Client: A phenylalanine sits third from the end of my target, a DUF3817 domain-containing protein from Mycobacteriales. My binder is an antibody Fv.

The target sequence: MSTTPEQAPDQTSGSTTPQSRPEADRKKIASALTRYRALAWITGVWLLVLTGEMVAKYILKVENVPGWIAVVHGWVYAVYLVLTLDLAIKVRWPAGRTIGTLLAGTIPFLSFFVEHQRTKQVKADFGV

The starting design: VH: EVQLVESGGGLVQPGGSLRLSCAASGLTDDDAAMRWVRQAPGKGLEWVSLIRFNGNTLYADSVKGRFIISRHNSKNILYLQMNSLRAEDTAVYFCARDDVDEDLEVWGQGTAVTVSA VL: DIQLTQSPSFLSASVGDRVTITCRASQGDDYYQAWYQQKPGRAPKLLIYATDNLESGVPSRFSGSGSGTVFTLTISSLQPEDFATYYCQQGDYGSETFGQGTKLEIK

Computed backbone of the complex, before any changes:
């Protein structure tokens, strides 16, 4: 009961305090979500490939496995990080959710689950 | 498992005020947007208001300037302050939010508001 | 104002029948679309989200589809517990609009 927000001039959200957002913002969020989803899946698939490389190298003792797979993963994850931050800024995720989403991209299979959860939430919350 | 319980409904005269509460139990985070949806007797569903984690609020045109949605994150309580009530505000008011762990949307049981002279 | 029109408004069908409810939006360019079920005296329950995705715990006999301004809810084999009113919903940046409802009676 004690924390009912006042309609008085709190001025807490400068140009973004209006009760409605421009429809252009909806389209920006939809685009950022699409890019996040693409890279989340690409990163997740590449993580599975990298996991298979590790199994081949250290358990099946395959020699001379390609090193470039790990390098490509690093670049894919860097793009994933940028696109995830772009989405997080646009939808204003708290730091914990943002960090958790970024870290999910480093764990096999978890990245797909987290992508599902984030996509469902953003679509519902923003009508995209 | 998230559970929502609305309270604060009742009978009020036109022009009066009423504050609805929606208490959430079983929450594991406070990030989900929460919203109010109402249903007049014998009528369909009507969205009323939404509050996002960052305090961003949205209102239906029919209630703008009269209703205020707010949230007390530490207690997981959603409020709807209803001012300048009119007969057309008579409805059952539901709150809703996502249960992220169960991957589903959860609704409360509703609280009835009657605005009558 | 975005308007959603459901058809039919009233539907009577037998157990085992295939039922389709249609929702037409006045504007529908890639907006969020969902379907709800509500039984008398109960809160609404989400069935289909983002046009064609089944909500957790919803039986697989429910499905959604749509393109443009038209989207549909299909129940492939009607069960006695499916007696309810069904609402379509369209979302736009957090704003929501509901259809007028379709009351489904099961004989």

Consultant: That is Phe126, numbering sequentially along each chain, antibody included. Both antibody chains touch it, and the surrounding site includes target Arg26, Pro94, Lys120 and Asp125. Every structure and outcome here is computed rather than measured. Each step is compared with the baseline, the best design so far.

Client: Light-chain Tyr32Phe: good idea or bad idea for binding?

Consultant: Bad idea; predicted binding drops sharply. Tyr32 rests against target Lys123, Ala124 and Gly127, sharing a backbone hydrogen bond with Gly127. Phenylalanine removes only the hydroxyl, yet no reliable pose emerges. Those contacts don't explain why.

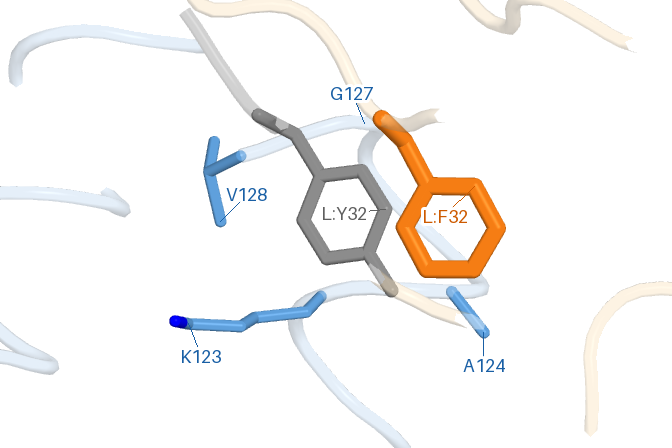
Light-chain Tyr32Phe near target Lys123, Ala124 and Gly127, with the old side chain gray, the new orange and the target blue. Dashes in these pictures mark polar contacts in a single prediction; the description keeps to bonds found in a majority of the models.

Client: Tell me whether light-chain Ala50Trp binds better or worse than the baseline.

Consultant: Far worse, by prediction. Ala50 grazes target Lys123, and tryptophan leaves the complex without a dependable pose, perhaps for lack of room.

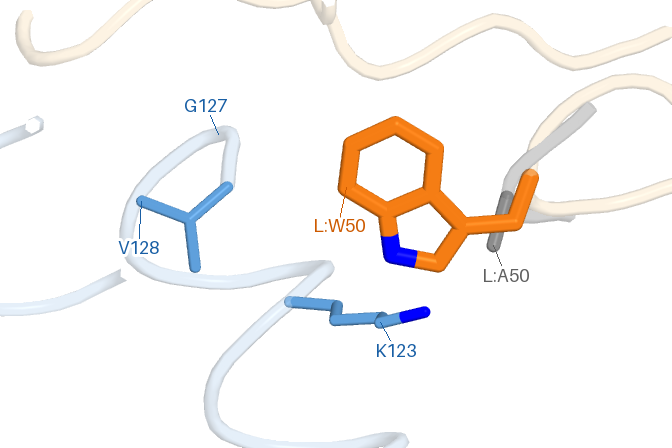
Light-chain Ala50Trp near target Lys123, Gly127 and Val128.

Client: Is light-chain Tyr31Leu with Gly91Lys likely to hurt the interaction?

Consultant: No, it should help, so this becomes the baseline. Leu31 keeps the contact with target Arg26. Gly91 hardly reaches the target, whereas Lys91 hydrogen-bonds to Ala124's backbone, plausibly suiting the exposed carbonyls at a helix end. The pose shifts, adding heavy-chain Phe53 contacts with target Val91, Trp93 and Phe126 while losing salt bridges to Arg26 and Arg97. Neither replacement can take sole credit.

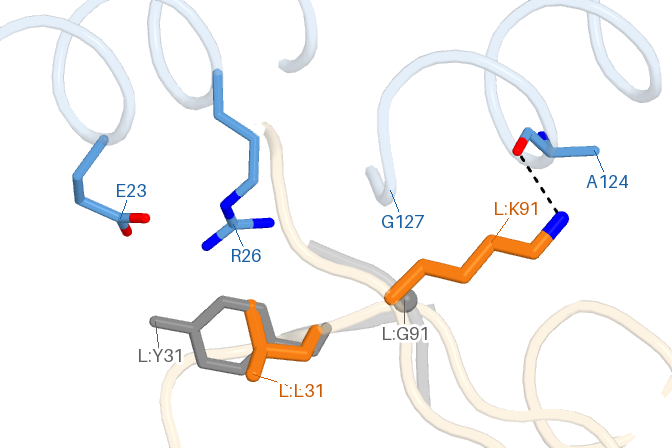
Light-chain Tyr31Leu and Gly91Lys near target Arg26, Ala124 and Gly127.

Client: Is light-chain Tyr32Glu a good idea?

Consultant: No, modelled affinity falls. Glutamate touches target Gly127 and Val128 but gives up Lys123 and Ala124, which the flat ring may cover better. The binder moves, and heavy-chain Arg52 loses its hydrogen bond to target Asp125.

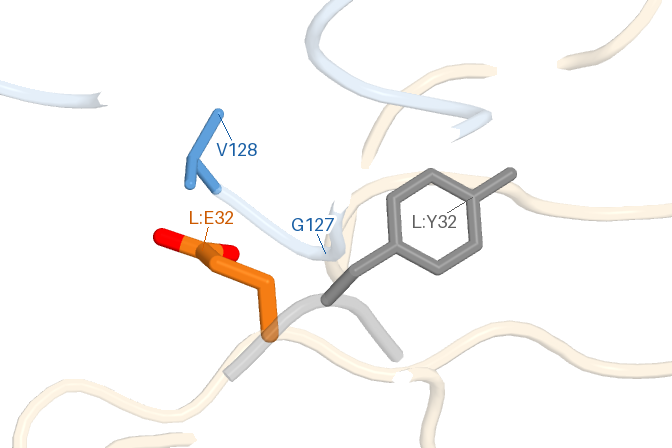
Light-chain Tyr32Glu near target Gly127 and Val128, with the old binder overlaid on the new pose.

Client: Better or worse with heavy-chain Ala32Gly and Val100Asp?

Consultant: Neither; predicted binding is about equal, so the baseline stays. Position 32 remains peripheral. Asp100 keeps the backbone hydrogen bond to target Gln117 and trades valine's packing there for a salt bridge with Arg97 as the pose shifts. Gains and losses may cancel.

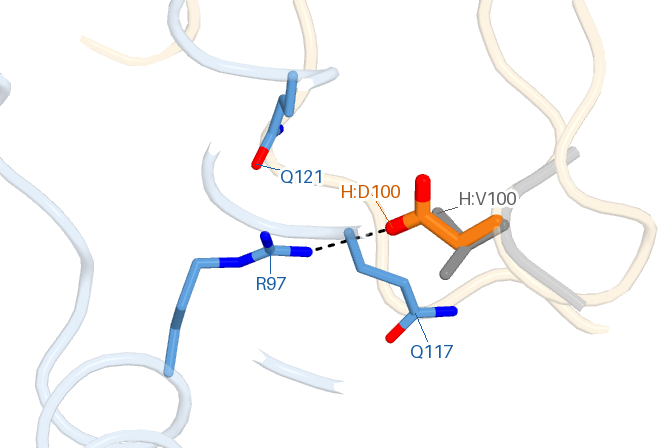
Heavy-chain Val100Asp near target Arg97, Gln117 and Gln121.

Client: Would light-chain Asp92Gly hurt?

Consultant: No, the computed interaction stays much the same, and we keep the baseline. Asp92 only brushes the target in this pose, so glycine probably has little to lose. A shift restores heavy-chain Asp31's salt bridge with target Arg97 but costs some heavy-chain Phe53 packing.

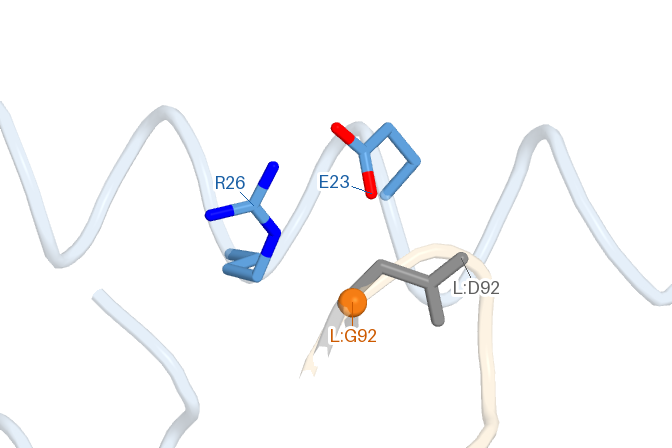
Light-chain Asp92Gly near target Glu23 and Arg26, with the old binder overlaid on the new pose.

Client: Heavy-chain Asn54Ser with light-chain Tyr32Leu: good or bad?

Consultant: Bad; expected binding drops steeply. Ser54 still touches target Arg92, but Leu32, like glutamate, leaves Lys123 and Ala124 for Gly127 and Val128. The missing tyrosine is the likelier cause, though the pair isn't separated.

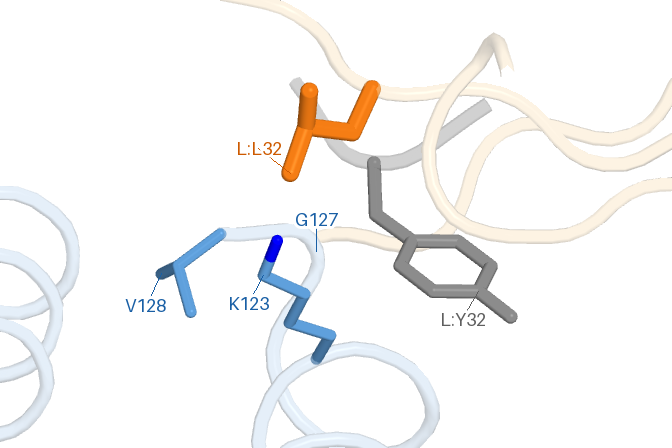
Light-chain Tyr32Leu near target Lys123, Gly127 and Val128, with the old binder overlaid on the new pose.

Client: Tell me how light-chain Tyr32Asn with Tyr49Leu compares.

Consultant: It is predicted to be much worse, with no trustworthy pose. Two rings go at once: Tyr32 from the target's C-terminal end, and framework Tyr49 from against target Lys120. Aromatic faces suit a lysine's hydrocarbon stem, but Tyr49's share of the loss is unknown.

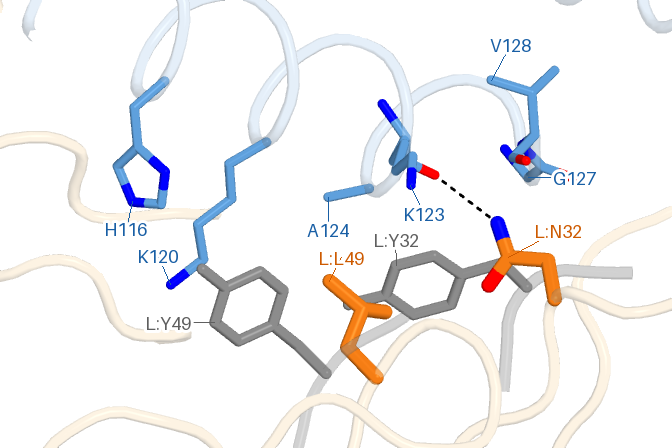
Light-chain Tyr32Asn and Tyr49Leu near target Lys120, Lys123, Ala124 and Gly127.

Client: Are heavy-chain Arg35Met and Arg52Val likely to hurt?

Consultant: Yes, the prediction is weaker binding. Arg52 hydrogen-bonds to target Asp125's backbone and lies against Phe126; valine merely touches Asp125. Met35 loses Arg35's faint contact. Removing two positive charges beside an aspartate plausibly costs binding.

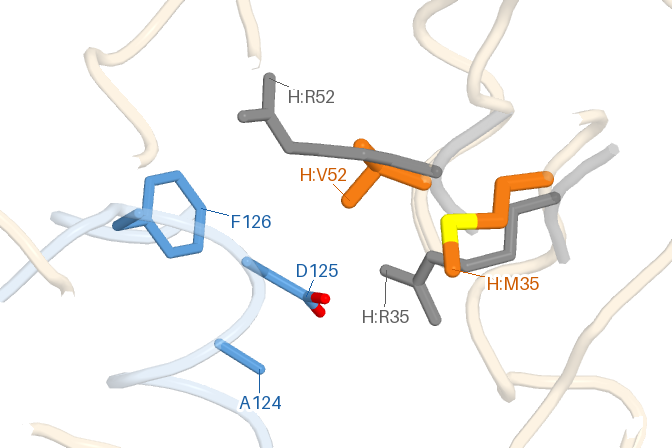
Heavy-chain Arg52Val and Arg35Met near target Ala124, Asp125 and Phe126.

Client: Heavy-chain Phe53His: good idea or bad?

Consultant: Good idea; predicted affinity rises, making this the baseline. Phe53 contacts target Val91 through Pro94, plus Phe126. Histidine keeps Trp93 and Phe126 and adds a hydrogen bond to Val91's backbone, so a ring that also offers a polar nitrogen seems to fit. Heavy-chain Arg35 gains a salt bridge with target Asp125, although heavy-chain Asp98 also nears that like charge.

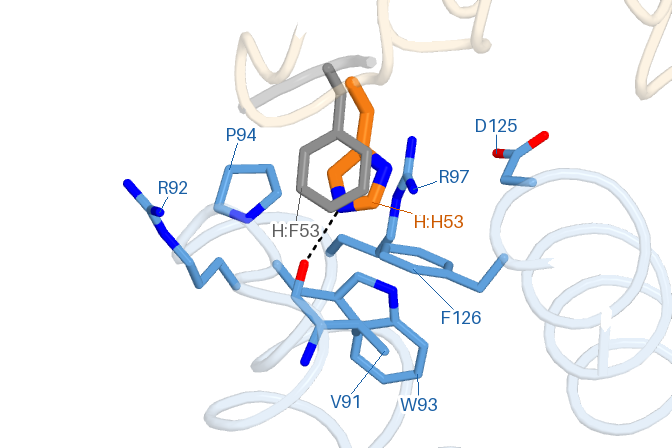
Heavy-chain Phe53His near target Val91, Trp93, Pro94 and Phe126.

Client: Does light-chain Tyr93Phe come out better or worse?

Consultant: Far worse in the prediction. Tyr93 lies against target Pro22, Asp25, Arg26 and Phe126, linking the two ends of the target chain. Phenylalanine yields no convincing pose, which that packing alone doesn't explain.

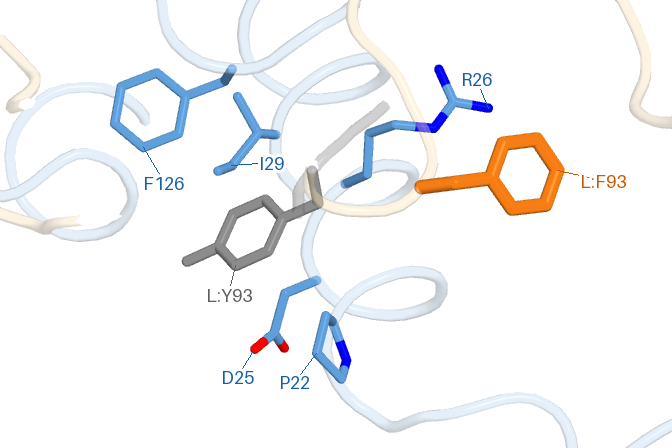
Light-chain Tyr93Phe overlaid on the earlier pose, near target Pro22, Asp25, Arg26 and Phe126.

Client: Is heavy-chain Asp103His likely to do harm?

Consultant: Yes, a great deal, by prediction. Asp103 hydrogen-bonds to target His116 and holds Lys120 through both a salt bridge and a backbone hydrogen bond. Histidine gives no settled pose, probably because it lacks the negative charge that complements the lysine.

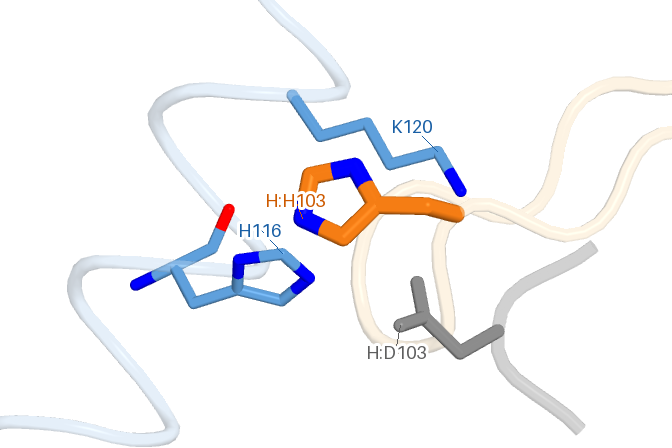
Heavy-chain Asp103His overlaid on the earlier pose, near target His116 and Lys120.

Client: Is heavy-chain Leu104Trp a good idea?

Consultant: No, computed binding falls heavily. Leu104 just skims target Lys120, and tryptophan leaves the pose uncertain. Its bulk may disturb the loop carrying heavy-chain Asp103.

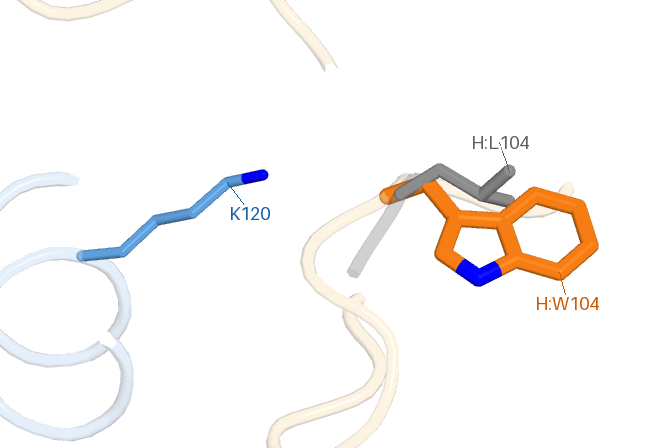
Heavy-chain Leu104Trp overlaid on the earlier pose, near target Lys120.

Client: Tell me whether heavy-chain Leu50Lys with light-chain Tyr93Phe is better or worse.

Consultant: Worse, as modelled. Leu50 scarcely meets target Asp125; Lys50 forms a salt bridge with it and hydrogen-bonds to the Ala124 and Asp125 backbone. Phe93 keeps tyrosine's contacts and adds target Ile29. However, heavy-chain Arg35 loses its bridge to Asp125, and light-chain Asp30 its hydrogen bond to target Arg26. The lysine may simply displace an existing partner.

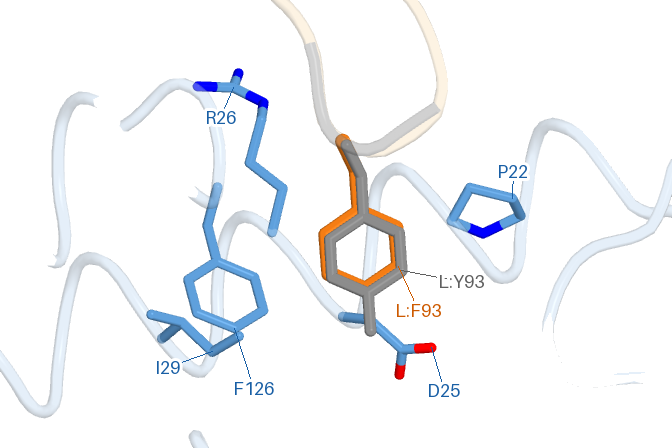
Light-chain Tyr93Phe near target Pro22, Arg26, Ile29 and Phe126.

Client: Would heavy-chain Met34Thr with light-chain Tyr93Phe hurt?

Consultant: No, predicted binding holds about level, and the baseline stands. Position 34 makes no lasting target contact either way, while Phe93 touches the same residues as tyrosine. Heavy-chain His53 trades target Val91 and Trp93 for Arg97 and Gln121. The hydroxyl at 93 therefore seems dispensable in some settings, though the contacts don't show why.

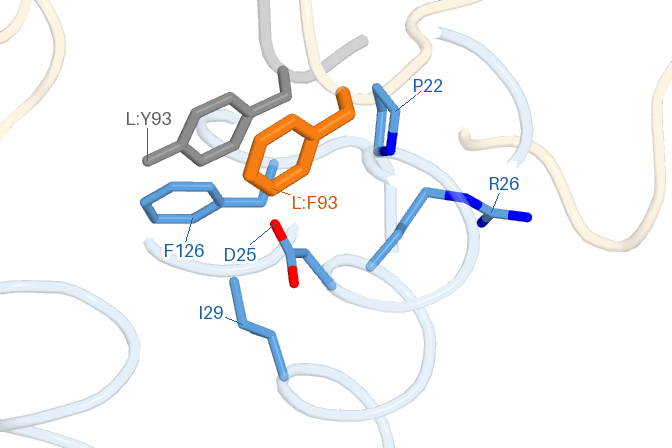
Light-chain Tyr93Phe near target Pro22, Asp25, Arg26 and Phe126.

Client: Light-chain Tyr32Pro: good or bad for binding?

Consultant: Bad; predicted binding plunges, with no credible pose. Proline removes the aromatic ring lying against target Lys123, Ala124 and Gly127, and may also distort the loop.

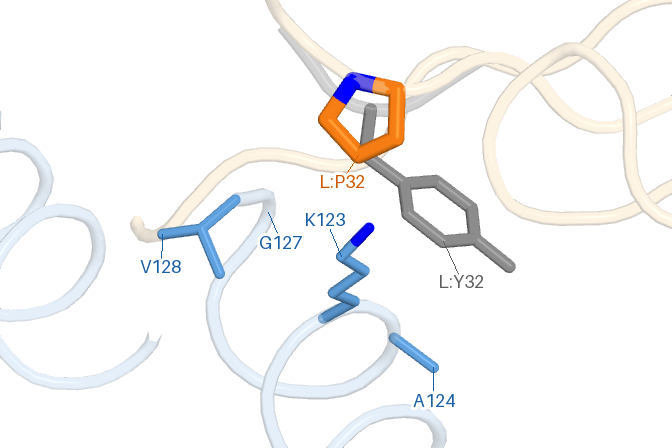
Light-chain Tyr32Pro overlaid on the earlier pose, near target Lys123, Ala124 and Gly127.

Client: Which design is best overall?

Consultant: The one carrying light-chain Tyr31Leu and Gly91Lys plus heavy-chain Phe53His. It is predicted to bind far better than the start, with moderate confidence in the interface.

Its sequence: VH: EVQLVESGGGLVQPGGSLRLSCAASGLTDDDAAMRWVRQAPGKGLEWVSLIRHNGNTLYADSVKGRFIISRHNSKNILYLQMNSLRAEDTAVYFCARDDVDEDLEVWGQGTAVTVSA VL: DIQLTQSPSFLSASVGDRVTITCRASQGDDLYQAWYQQKPGRAPKLLIYATDNLESGVPSRFSGSGSGTVFTLTISSLQPEDFATYYCQQKDYGSETFGQGTKLEIK

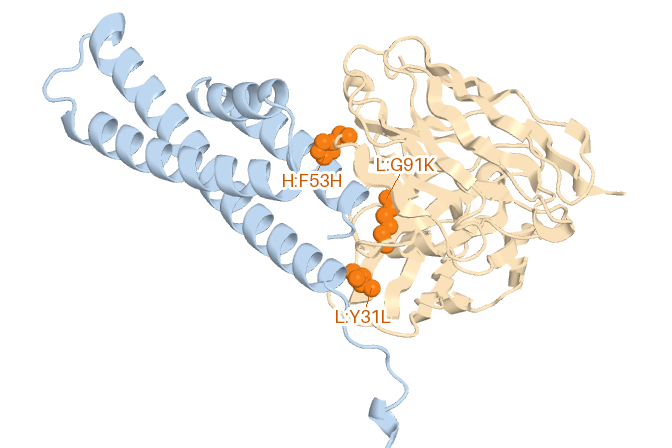
The whole final complex, with the target pale blue, the binder pale orange and side chains differing from the start as orange spheres.

Client: What does this target want from a binder?

Consultant: The predictions favor tyrosine at light-chain 32, against target Lys123, Ala124 and Gly127; every variant lacking it fares worse. Light-chain 93 carries a ring between target Arg26 and Phe126, with tyrosine the safer choice. Target Lys120 suits an acid at heavy-chain 103, accompanied by light-chain Tyr49 and Glu55.

Around target Ala124 and Asp125, they favor positive hydrogen-bond donors: heavy-chain Arg35 and Arg52, and light-chain Lys91, which arrives together with Leu31. At heavy-chain 53, histidine combines ring packing with a hydrogen bond to target Val91.

They argue against tryptophan at light-chain 50 or heavy-chain 104, and against removing the charges facing target Lys120 and Asp125. Extra salt bridges, as from heavy-chain Asp100 or Lys50, bring no predicted gain in the combinations tried.